# Redesigning a nanobody against a DUF3575 domain-containing protein

Target, a DUF3575 domain-containing protein from the FCB group: MRKSPEEVTGKAARYRTDKTHNRRNSMRTAITILILLTAVSFAEEFNRHSFSIAFMPYPEAYRYPDVAYEYAFTKNDAIGFSTTLGVVNRFAYTRKIGYFCLAAGIGYASANLDIDDATRLYTVTAEYRQSFGDNFYTKLVAGGLFASDLPEDMPWIPILQLGFGYGF

Starting nanobody, numbered straight along the chain: QVQLVETGGGLVQPGGSLRLSCTASGFTAGSFALTWYRQAPGKQRELVAVIIAVFAAANYTDSVRGRFTISRDNTKNMVYLQMNSLKPEDTAVYYCNVRADDSWGQGTQVTVSS

The two are predicted to dock like this:
Amino acid sequence: MRKSPEEVTGKAARYRTDKTHNRRNSMRTAITILILLTAVSFAEEFNRHSFSIAFMPYPEAYRYPDVAYEYAFTKNDAIGFSTTLGVVNRFAYTRKIGYFCLAAGIGYASANLDIDDATRLYTVTAEYRQSFGDNFYTKLVAGGLFASDLPEDMPWIPILQLGFGYGF
Amino acid sequence: QVQLVETGGGLVQPGGSLRLSCTASGFTAGSFALTWYRQAPGKQRELVAVIIAVFAAANYTDSVRGRFTISRDNTKNMVYLQMNSLKPEDTAVYYCNVRADDSWGQGTQVTVSS
């Protein structure tokens, strides 16, 4: 039931070419699915927005905070952006599964903020979030970071972060 | 162009420690990750450790894990390799490299012998 009867019968209409109509129909379908998911999300009470700050658990890691904003489009799904001093920047999708969240991210790192000379990176992480009150949580993040500048023999680095967040 | 200078090598008895230093001149923003390699006589150059300096996050090859520590001093633009509990098989010329490019320094010799 994804197509209206009108769309099925109107494929040869003079208003479109095959490529343009296929792309618009795919975009309309994606937009419709997104709108429907948003409507389901509004039916449930949960924090839509969160800010968090996290650190690696090393003595000098306090100098390298990872600051993040996250938007939950369902109770179990969110997208977010995080930055470490503007030097490492990531976008991530996070899905809640049971007691944990799994996240996959893509980003870049550049010490001079020059995207043309930046290294591409990817993260795969698990998070445990412990809530207290309606708005606050702590988080433990564990996983791996992969980057194009890492050697082929060791293409990833383990990451571990402790953080604090505020959701609303 | 980045030029890399490795220092701190020497002769040490088994069980001893050395700290290697890597100094970069002509620093570039592409220095996201720094890697230590080593090459023993008659062997291929092998990976030892890698650090992503902004995160102070590191990884190590299995043969050195727990004995070697890579670190960075942000104020001096230097990267270190602290080598503890040295073994004769750690004898090699040690090199640092950035962005896994083809530019290599002269390295620093580490010899572990009684």
């Amino acid at each position: 039931m994804r197509k209206s009867p009108e769309e099925v019968t109107g494929k040869a209409a003079r208003y479109r070419t095959d490529k343009t109509h296929n792309r618009r129909n795919s975009m309309r379908t994606a937009i419709t699915i997104l709108i429907l998911l948003t409507a389901v999300s509004f039916a449930e009470e949960f924090n839509r927005h969160s800010f968090s700050i996290a650190f690696m658990p090393y003595p000098e890691a306090y100098r390298y905070p990872d600051v993040a904003y996250e938007y939950a489009f369902t109770k179990n799904d969110a997208i977010g952006f995080s930055t470490t001093l503007g030097v490492v920047n990531r976008f991530a999708y996070t899905r809640k599964i049971g007691y944990f969240c799994l996240a996959a991210g893509i980003g870049y790192a550049s010490a001079n903020l020059d995207i043309d000379d930046a290294t591409r990176l990817y993260t795969v992480t698990a998070e445990y979030r412990q809530s207290f009150g309606d708005n606050f949580y702590t988080k433990l993040v564990a996983g791996g970071l992969f980057a194009s500048d890492l050697p082929e023999d060791m293409p990833w680095i383990p990451i571990l972060q402790l953080g604090f967040g505020y959701g609303f | 162009q980045v030029q890399l200078v490795e220092t701190g090598g020497g002769l040490v008895q088994p069980g001893g420690s050395l700290r290697l230093s890597c100094t970069a001149s002509g620093f570039t923003a592409g220095s996201f990750a720094l890697t230590w390699y080593r090459q023993a006589p008659g062997k291929q150059r092998e990976l030892v450790a890698v650090i992503i300096a902004v995160f102070a996050a590191a990884n190590y090859t299995d043969s050195v894990r727990g004995r070697f520590t890579i670190s960075r001093d942000n104020t001096k633009n230097m990267v270190y390799l602290q080598m503890n509990s040295l073994k004769p098989e750690d004898t090699a010329v040690y090199y640092c490299n950035v962005r896994a490019d083809d530019s290599w320094g002269q390295g620093t010799q580490v010899t572990v012998s009684s």

Everything below about structure or binding comes from computation; none of it has been measured in a lab.

## Phe55Gly

What the Phe55Gly variant does to predicted binding, relative to the starting design, is improve it. Position 55 is in CDR2, where Phe55 packs against the target's Met56, Thr84, Val88 and Leu145. Gly55 gives all that up for light contact with Tyr58 and Tyr64. Nearby, the binder's Val54 picks up Tyr64, while Ile52 loses Leu145. The contact list doesn't really explain a gain, though losing the bulky ring may free space for the neighbouring side chains. Phe55Gly becomes the incumbent.

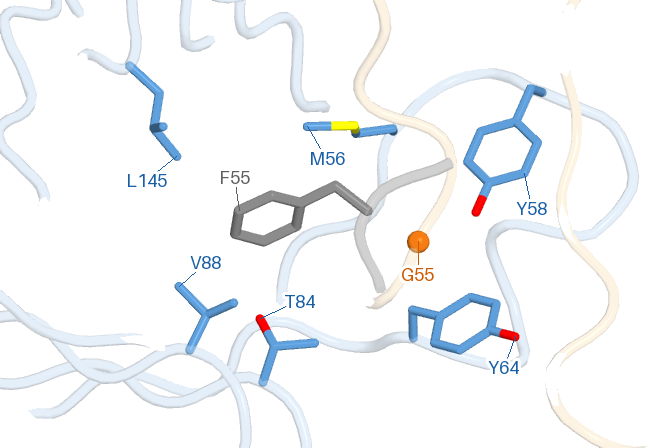
Close-up of Phe55Gly, with the old side chain in gray, the new residue in orange and target residues including Met56, Tyr64, Thr84 and Val88 in blue. These views use one predicted model apiece and draw its polar contacts as dashes; the text follows the consensus of the predictions, so the two can differ.

## Val54Leu + Gly55Leu + Ala58Tyr + Asn59Met

The Val54Leu + Gly55Leu + Ala58Tyr + Asn59Met combination severely compromises predicted affinity for the target. All four positions are in CDR2. In the incumbent, Val54 packs on the target's Tyr64 and Val87, Gly55 and Ala58 make only light contacts, and Asn59 packs on Met154, Ile157 and Pro158 while its side chain hydrogen-bonds to the backbone of Trp156. In the variant, the model can't place any of the four replacements with confidence, so there are no new contacts to compare. Three of the four new side chains are greasy and all are larger than or similar in size to the old ones, but the culprit can't be singled out. The incumbent stays.

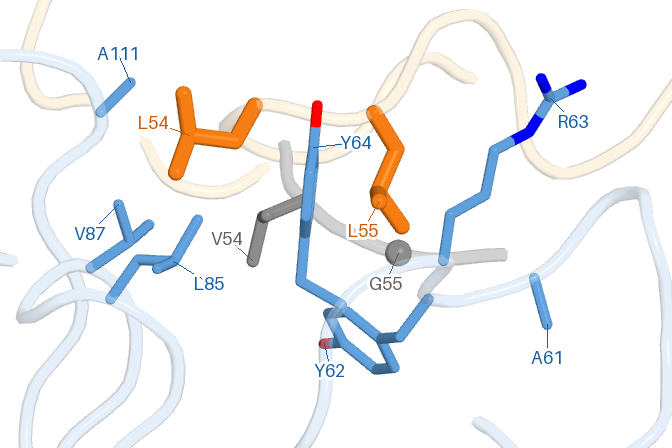
Close-up of Val54Leu and Gly55Leu, with target residues including Tyr62, Tyr64, Val87 and Ala111.

## Ala33Pro

What Ala33Pro does, basically, is leave predicted binding about where it was. Position 33 is in CDR1, and Ala33 only grazes the target's Asp149 and Leu150. Pro33 packs on both, plus Thr119. The pose shifts as well: Ser31 gains backbone hydrogen bonding with Thr119, while Phe32 picks up Asp117 but loses Ala109, Thr119 and Ala147. Those gains and losses may roughly cancel. The incumbent stays.

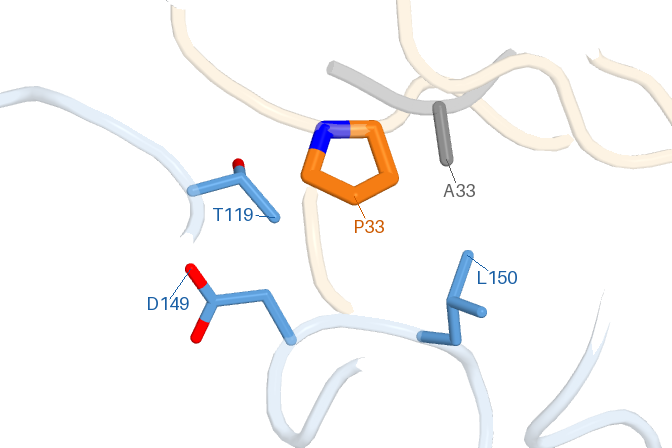
Close-up of Ala33Pro, with target residues Thr119, Asp149 and Leu150.

## Phe32Tyr + Gly55Leu + Ala56Val + Asn59Phe

By the model's reckoning, the Phe32Tyr + Gly55Leu + Ala56Val + Asn59Phe variant is a far weaker binder than the incumbent. In CDR1, Phe32 packs on the target's Ala109, Thr119, Ala147 and Leu150; Tyr32 instead hydrogen-bonds to Asp117 and packs on Asp149.

The other three changes are in CDR2. Leu55 packs on Val88, where Gly55 had only brushed Tyr58 and Tyr64. Val56 packs on Tyr62 but loses Ala56's backbone hydrogen bond to Tyr58. Phe59 still packs on Met154 and Ile157, but it can't replace the amide of Asn59, so the hydrogen bond to Trp156's backbone goes. That lost polar contact is a plausible contributor, no more, since the pose also shifts and four changes arrive together. The incumbent stays.

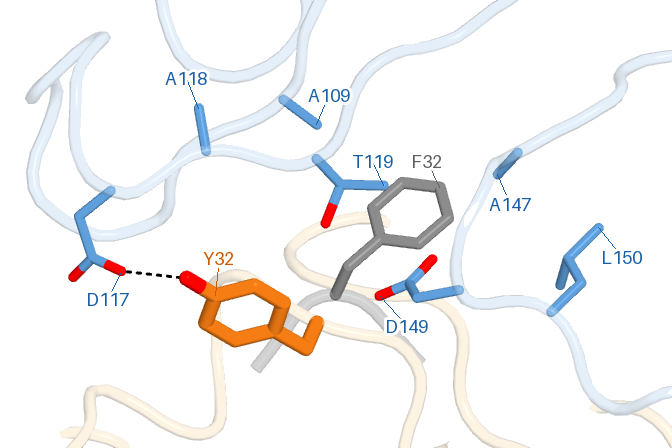
Close-up of Phe32Tyr, with target residues including Ala109, Asp117, Thr119 and Asp149.

## Phe32Leu + Thr35Arg + Ala56Phe + Arg99Asp

The Phe32Leu + Thr35Arg + Ala56Phe + Arg99Asp variant, modelled in complex with the target, is seemingly a weaker binder. In CDR1, Leu32 packs only on the target's Thr119 and Asp149, fewer residues than Phe32 reaches, while Arg35 keeps Thr35's packing on Pro151 and adds a hydrogen bond to Asp149's backbone. In CDR2, Phe56 keeps the backbone hydrogen bond to Tyr58 and packs on Met56.

The CDR3 change is the starkest: Arg99 forms a salt bridge with the target's Asp149, and Asp99 makes no steady contact. Putting a negative charge near another one probably hurts, though the grouping doesn't prove it. The incumbent stays.

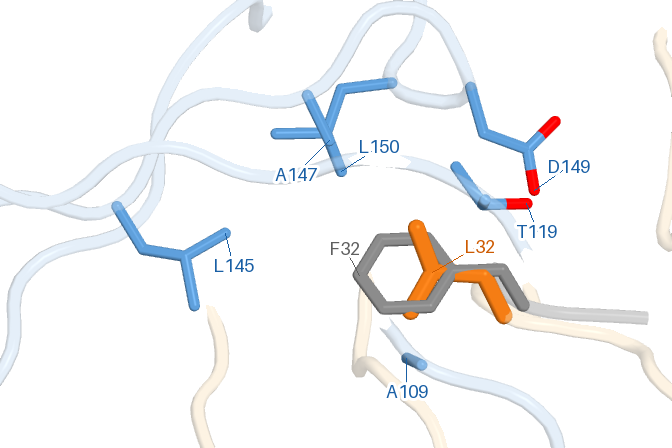
Close-up of Phe32Leu, with target residues including Ala109, Thr119, Ala147 and Leu150.

## Arg99Lys

What the Arg99Lys variant does to predicted binding, relative to the incumbent, is essentially nothing. This is the same CDR3 position on its own. Arg99 packs on and salt-bridges with the target's Asp149. Lys99 still packs there, and its side chain hydrogen-bonds to the backbones of Ser148 and Leu150, although the salt bridge is no longer listed. Keeping a positive charge beside Asp149 is likely why the swap is tolerated. The incumbent stays.

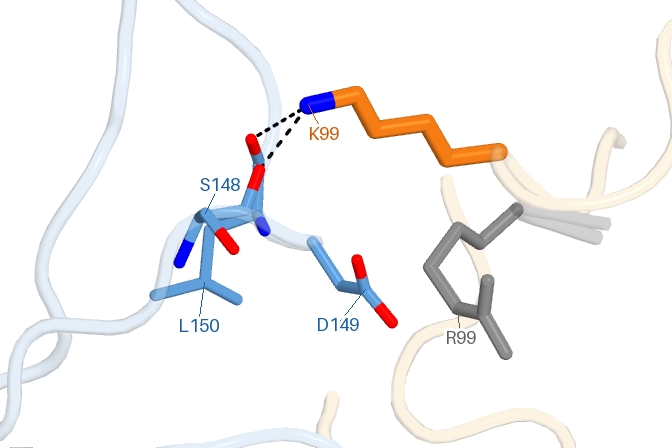
Close-up of Arg99Lys, with target residues Ser148, Asp149 and Leu150.

## Ala29Ser

The Ala29Ser mutation more or less spares predicted affinity for the target. Position 29 is at the edge of the CDR1 contact area. Ala29 lightly touches the target's Asn112; Ser29 does the same and also grazes Asp117. Elsewhere, Asn59 loses its packing on Ile157. A small polar side chain swapped for a small nonpolar one, with so little contact either way, probably has little leverage. The incumbent stays.

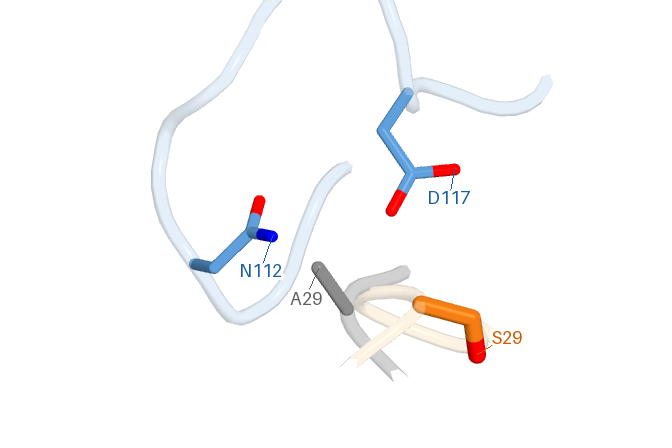
Close-up of Ala29Ser, with target residues Asn112 and Asp117.

## Val50Tyr

What Val50Tyr does, basically, is reduce predicted binding, and by a lot. Val50, in CDR2, packs on the target's Pro151, Met154 and Ile157. Tyr50 keeps all three, adds Leu150, and hydrogen-bonds to the backbones of Met154 and Trp156. Arg99 also gains Leu150, while Asn59 loses Ile157. On contacts alone this should look good, so they don't explain the drop. The much larger side chain may carry a cost that a contact list can't show. The incumbent stays.

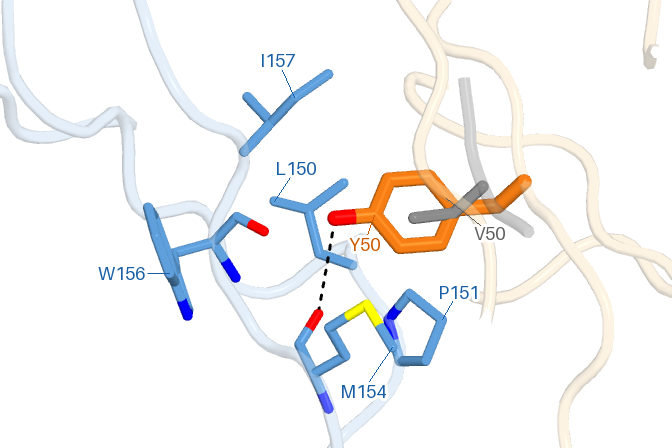
Close-up of Val50Tyr, with target residues including Leu150, Pro151, Met154 and Trp156.

## Ser31Thr

By the model's reckoning, the Ser31Thr variant is about as good a binder as the incumbent. At this point neither Ser31 nor Thr31, in CDR1, has a steady contact with the target. The two are also chemically close, differing by one methyl group, so a flat result is unsurprising. The incumbent stays.

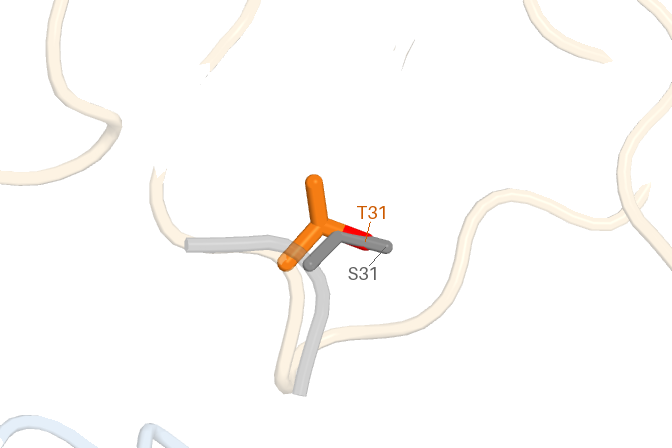
Close-up of Ser31Thr, with no target residue close enough to be drawn.

## Ala53Gln

The Ala53Gln variant, modelled in complex with the target, is seemingly little different as a binder. In CDR2, Ala53 lightly touches the target's Ala111, and Gln53 packs on it more firmly. Gln53 forms no listed hydrogen bond, so its polar end may gain nothing to offset the modest extra packing. The incumbent stays.

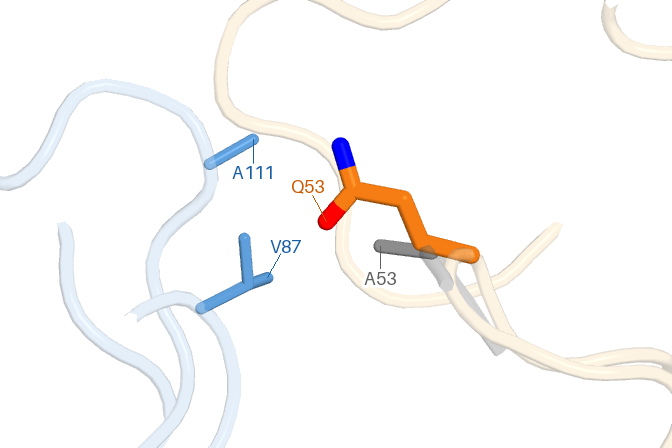
Close-up of Ala53Gln, with target residues Val87 and Ala111.

## Ala57Tyr

What the Ala57Tyr variant does to predicted binding, relative to the incumbent, is improve it. In CDR2, Ala57 packs only on the target's Met56. Tyr57 keeps that contact, adds Thr84, Val88, Leu145 and Ile157, and hydrogen-bonds to Thr84. An aromatic side chain with a polar hydroxyl plausibly suits this mostly greasy patch with a threonine in it.

The pose shifts too: Ser31 now bonds with the backbone of Asp117 and, through its own backbone, with Thr119, while Phe32 loses Ala109, Thr119 and Ala147. Ala57Tyr joins Phe55Gly in the new incumbent.

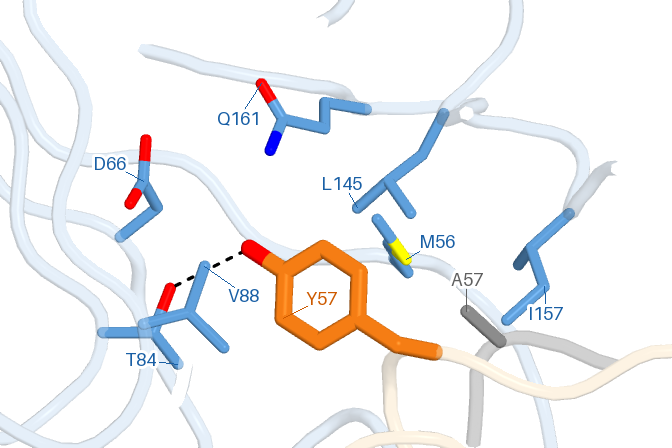
Close-up of Ala57Tyr, with target residues including Met56, Thr84, Val88 and Leu145.

## Ala58Thr

The Ala58Thr mutation roughly spares predicted affinity for the target. Ala58 and Thr58, in CDR2, both just graze the target's Ile157 and Pro158. Ser31 loses its contacts with Asp117, and framework Asn74 loses Ala111, yet the prediction hardly moves. The contacts don't say why those losses cost so little. The incumbent stays.

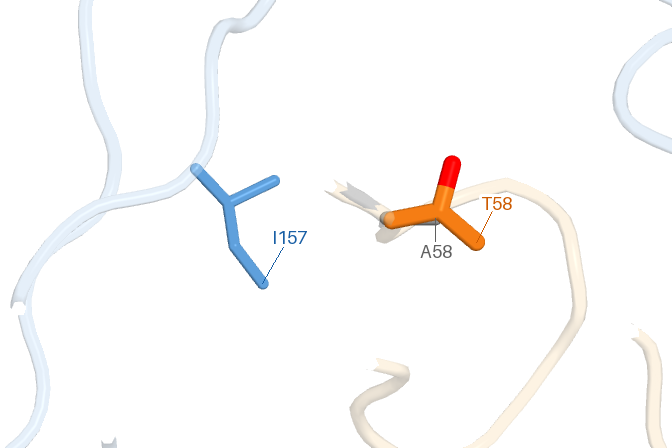
Close-up of Ala58Thr, with target residue Ile157.

## Ala53Pro + Val54Met + Gly55Pro + Ala56Gly

What Ala53Pro + Val54Met + Gly55Pro + Ala56Gly does, basically, is boost predicted binding. This rewrites a stretch of CDR2. Pro53 packs on the target's Ala109, Ser110 and Thr119, where Ala53 made only light contacts. Met54 keeps Val54's Tyr64 and Val87 and adds Thr84 and Val88. Pro55 packs on Tyr64, which Gly55 merely brushed. Gly56 goes the other way, trading packing on Ala61 and Tyr64 for light touches.

In CDR1, Ser31 gains a hydrogen bond to Asn112, and Ala33's backbone gains bonds to Thr119 and Asp149. Longer, nonpolar Met54 probably helps cover the patch, but the credit belongs to the group. All four changes are carried forward.

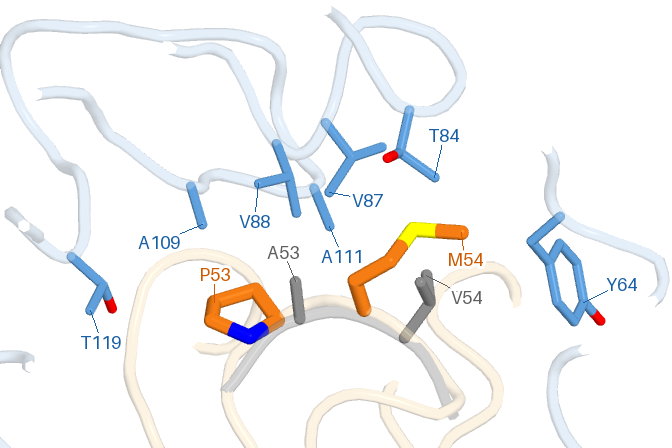
Close-up of Val54Met and Ala53Pro, with target residues including Tyr64, Val87, Val88 and Ala109.

## Thr28His + Gly30Ile + Ser31Arg + Tyr57Val

By the model's reckoning, the Thr28His + Gly30Ile + Ser31Arg + Tyr57Val variant is a far weaker binder than the incumbent. In CDR1, His28 loses Thr28's packing on the target's Asp117, and Ile30 packs on Ala111 but loses Gly30's backbone-to-backbone hydrogen bond with it. Arg31 gains a salt bridge with Asp117, but Ser31's bonds to Ser110 and Asn112 disappear.

In CDR2, Val57 keeps only Met56 and Ile157 of Tyr57's contacts. Valine can't make the hydrogen bond to Thr84, which may be part of the loss. The incumbent stays.

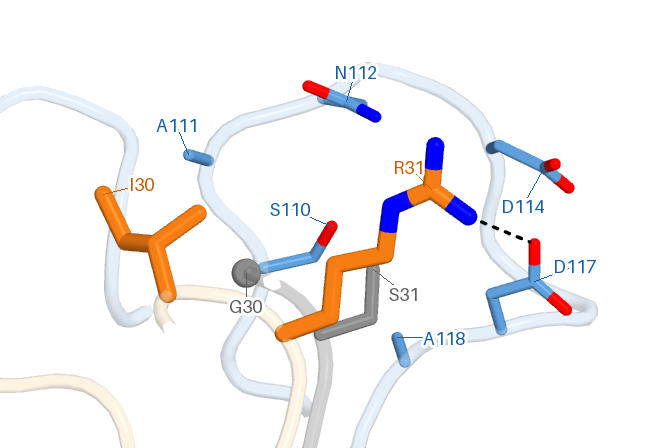
Close-up of Ser31Arg and Gly30Ile, with target residues including Ser110, Ala111, Asn112 and Asp117.

## Thr28Ile + Ala33Tyr + Pro53Val + Met54Val

The Thr28Ile + Ala33Tyr + Pro53Val + Met54Val variant, modelled in complex with the target, is seemingly a much weaker binder. Ile28 loses the target's Asp117, and Val53 loses everything Pro53 packs on. Val54 keeps Tyr64 and Val87 but drops Thr84 and Val88, as might be expected from a shorter side chain. Tyr33 does gain packing on Pro151 and a side-chain bond to Asp149's backbone, evidently not enough to compensate. The pose shifts, so blame stays shared. The incumbent stays.

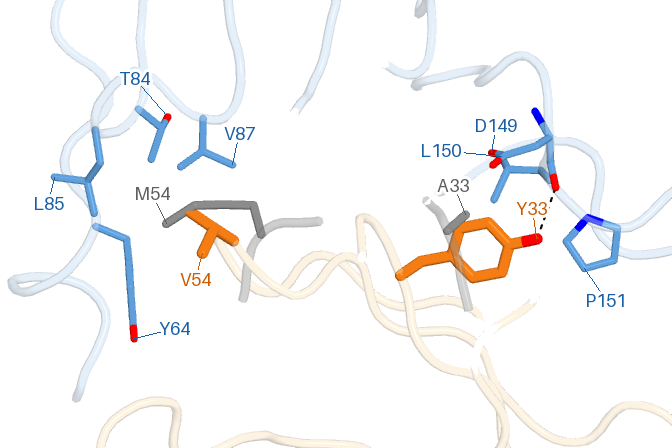
Close-up of Met54Val and Ala33Tyr, with target residues including Tyr64, Val87, Asp149 and Pro151.

## Thr28Gln + Gly30Leu + Pro53Leu + Met54Tyr

What the Thr28Gln + Gly30Leu + Pro53Leu + Met54Tyr variant does to predicted binding, relative to the incumbent, is reduce it sharply. Gln28, Leu30 and Leu53 all lack steady target contacts, so the packing on Asp117, the backbone bond with Ala111 and the Pro53 contacts all go. Tyr54 holds on to the target's Tyr64 and Val87 only. Phe32 regains Ala109, Thr119 and Ala147 as the pose shifts, but Ala33 loses its backbone bonds. The broad loss of contacts fits the drop, without isolating a cause. The incumbent stays.

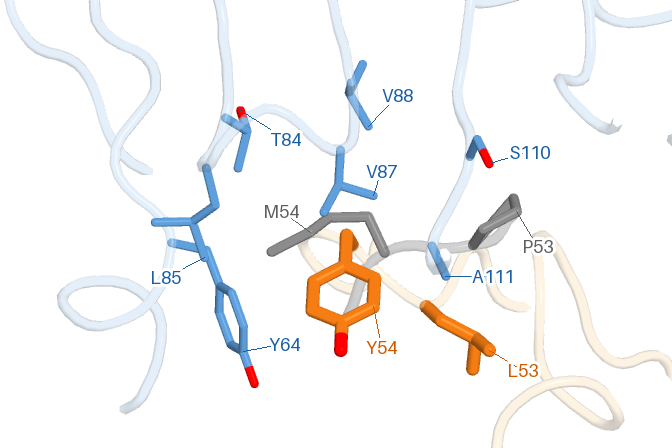
Close-up of Met54Tyr and Pro53Leu, with target residues including Tyr64, Val87, Val88 and Ser110.

## The overall best

The best design is the one carrying Ala53Pro, Val54Met, Phe55Pro, Ala56Gly and Ala57Tyr relative to the start, and it is predicted to bind far better than the starting nanobody.

Final sequence: QVQLVETGGGLVQPGGSLRLSCTASGFTAGSFALTWYRQAPGKQRELVAVIIPMPGYANYTDSVRGRFTISRDNTKNMVYLQMNSLKPEDTAVYYCNVRADDSWGQGTQVTVSS

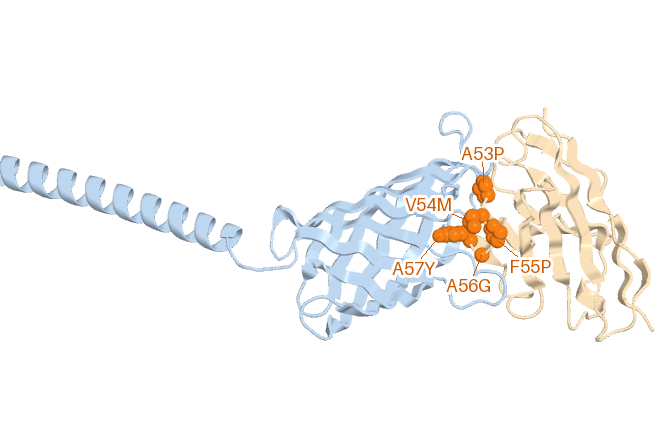
The whole final complex, with the target in pale blue, the binder in pale orange and the side chains that differ from the start as orange spheres.

## What this target wants from a binder

The predictions favor a CDR2 that covers the target's greasy surface without crowding it. Position 57 is the clearest case: a tyrosine there reaches Met56, Val88, Leu145 and Ile157 and bonds to Thr84. Position 54 seems to want a long, flexible, nonpolar side chain such as methionine, and positions 53 and 55 accept proline, though these arrived as a group. At 55, losing phenylalanine helps by itself, and leucine appears only in losing combinations. Keep position 50 modest in size: tyrosine there is costly despite its extra contacts. Asn59 looks worth keeping for its bond to Trp156's backbone, since both nonpolar replacements sit in losing groups.

In CDR1, small residues look best at 30 and 31, where Gly30 and Ser31 hydrogen-bond around Ala111, Asn112, Asp117 and Thr119. Thr28 is also best left alone: all three replacements lose Asp117, always in company with other changes. In CDR3, position 99 wants a positive charge facing Asp149, and arginine or lysine will do. An acidic residue there is best avoided.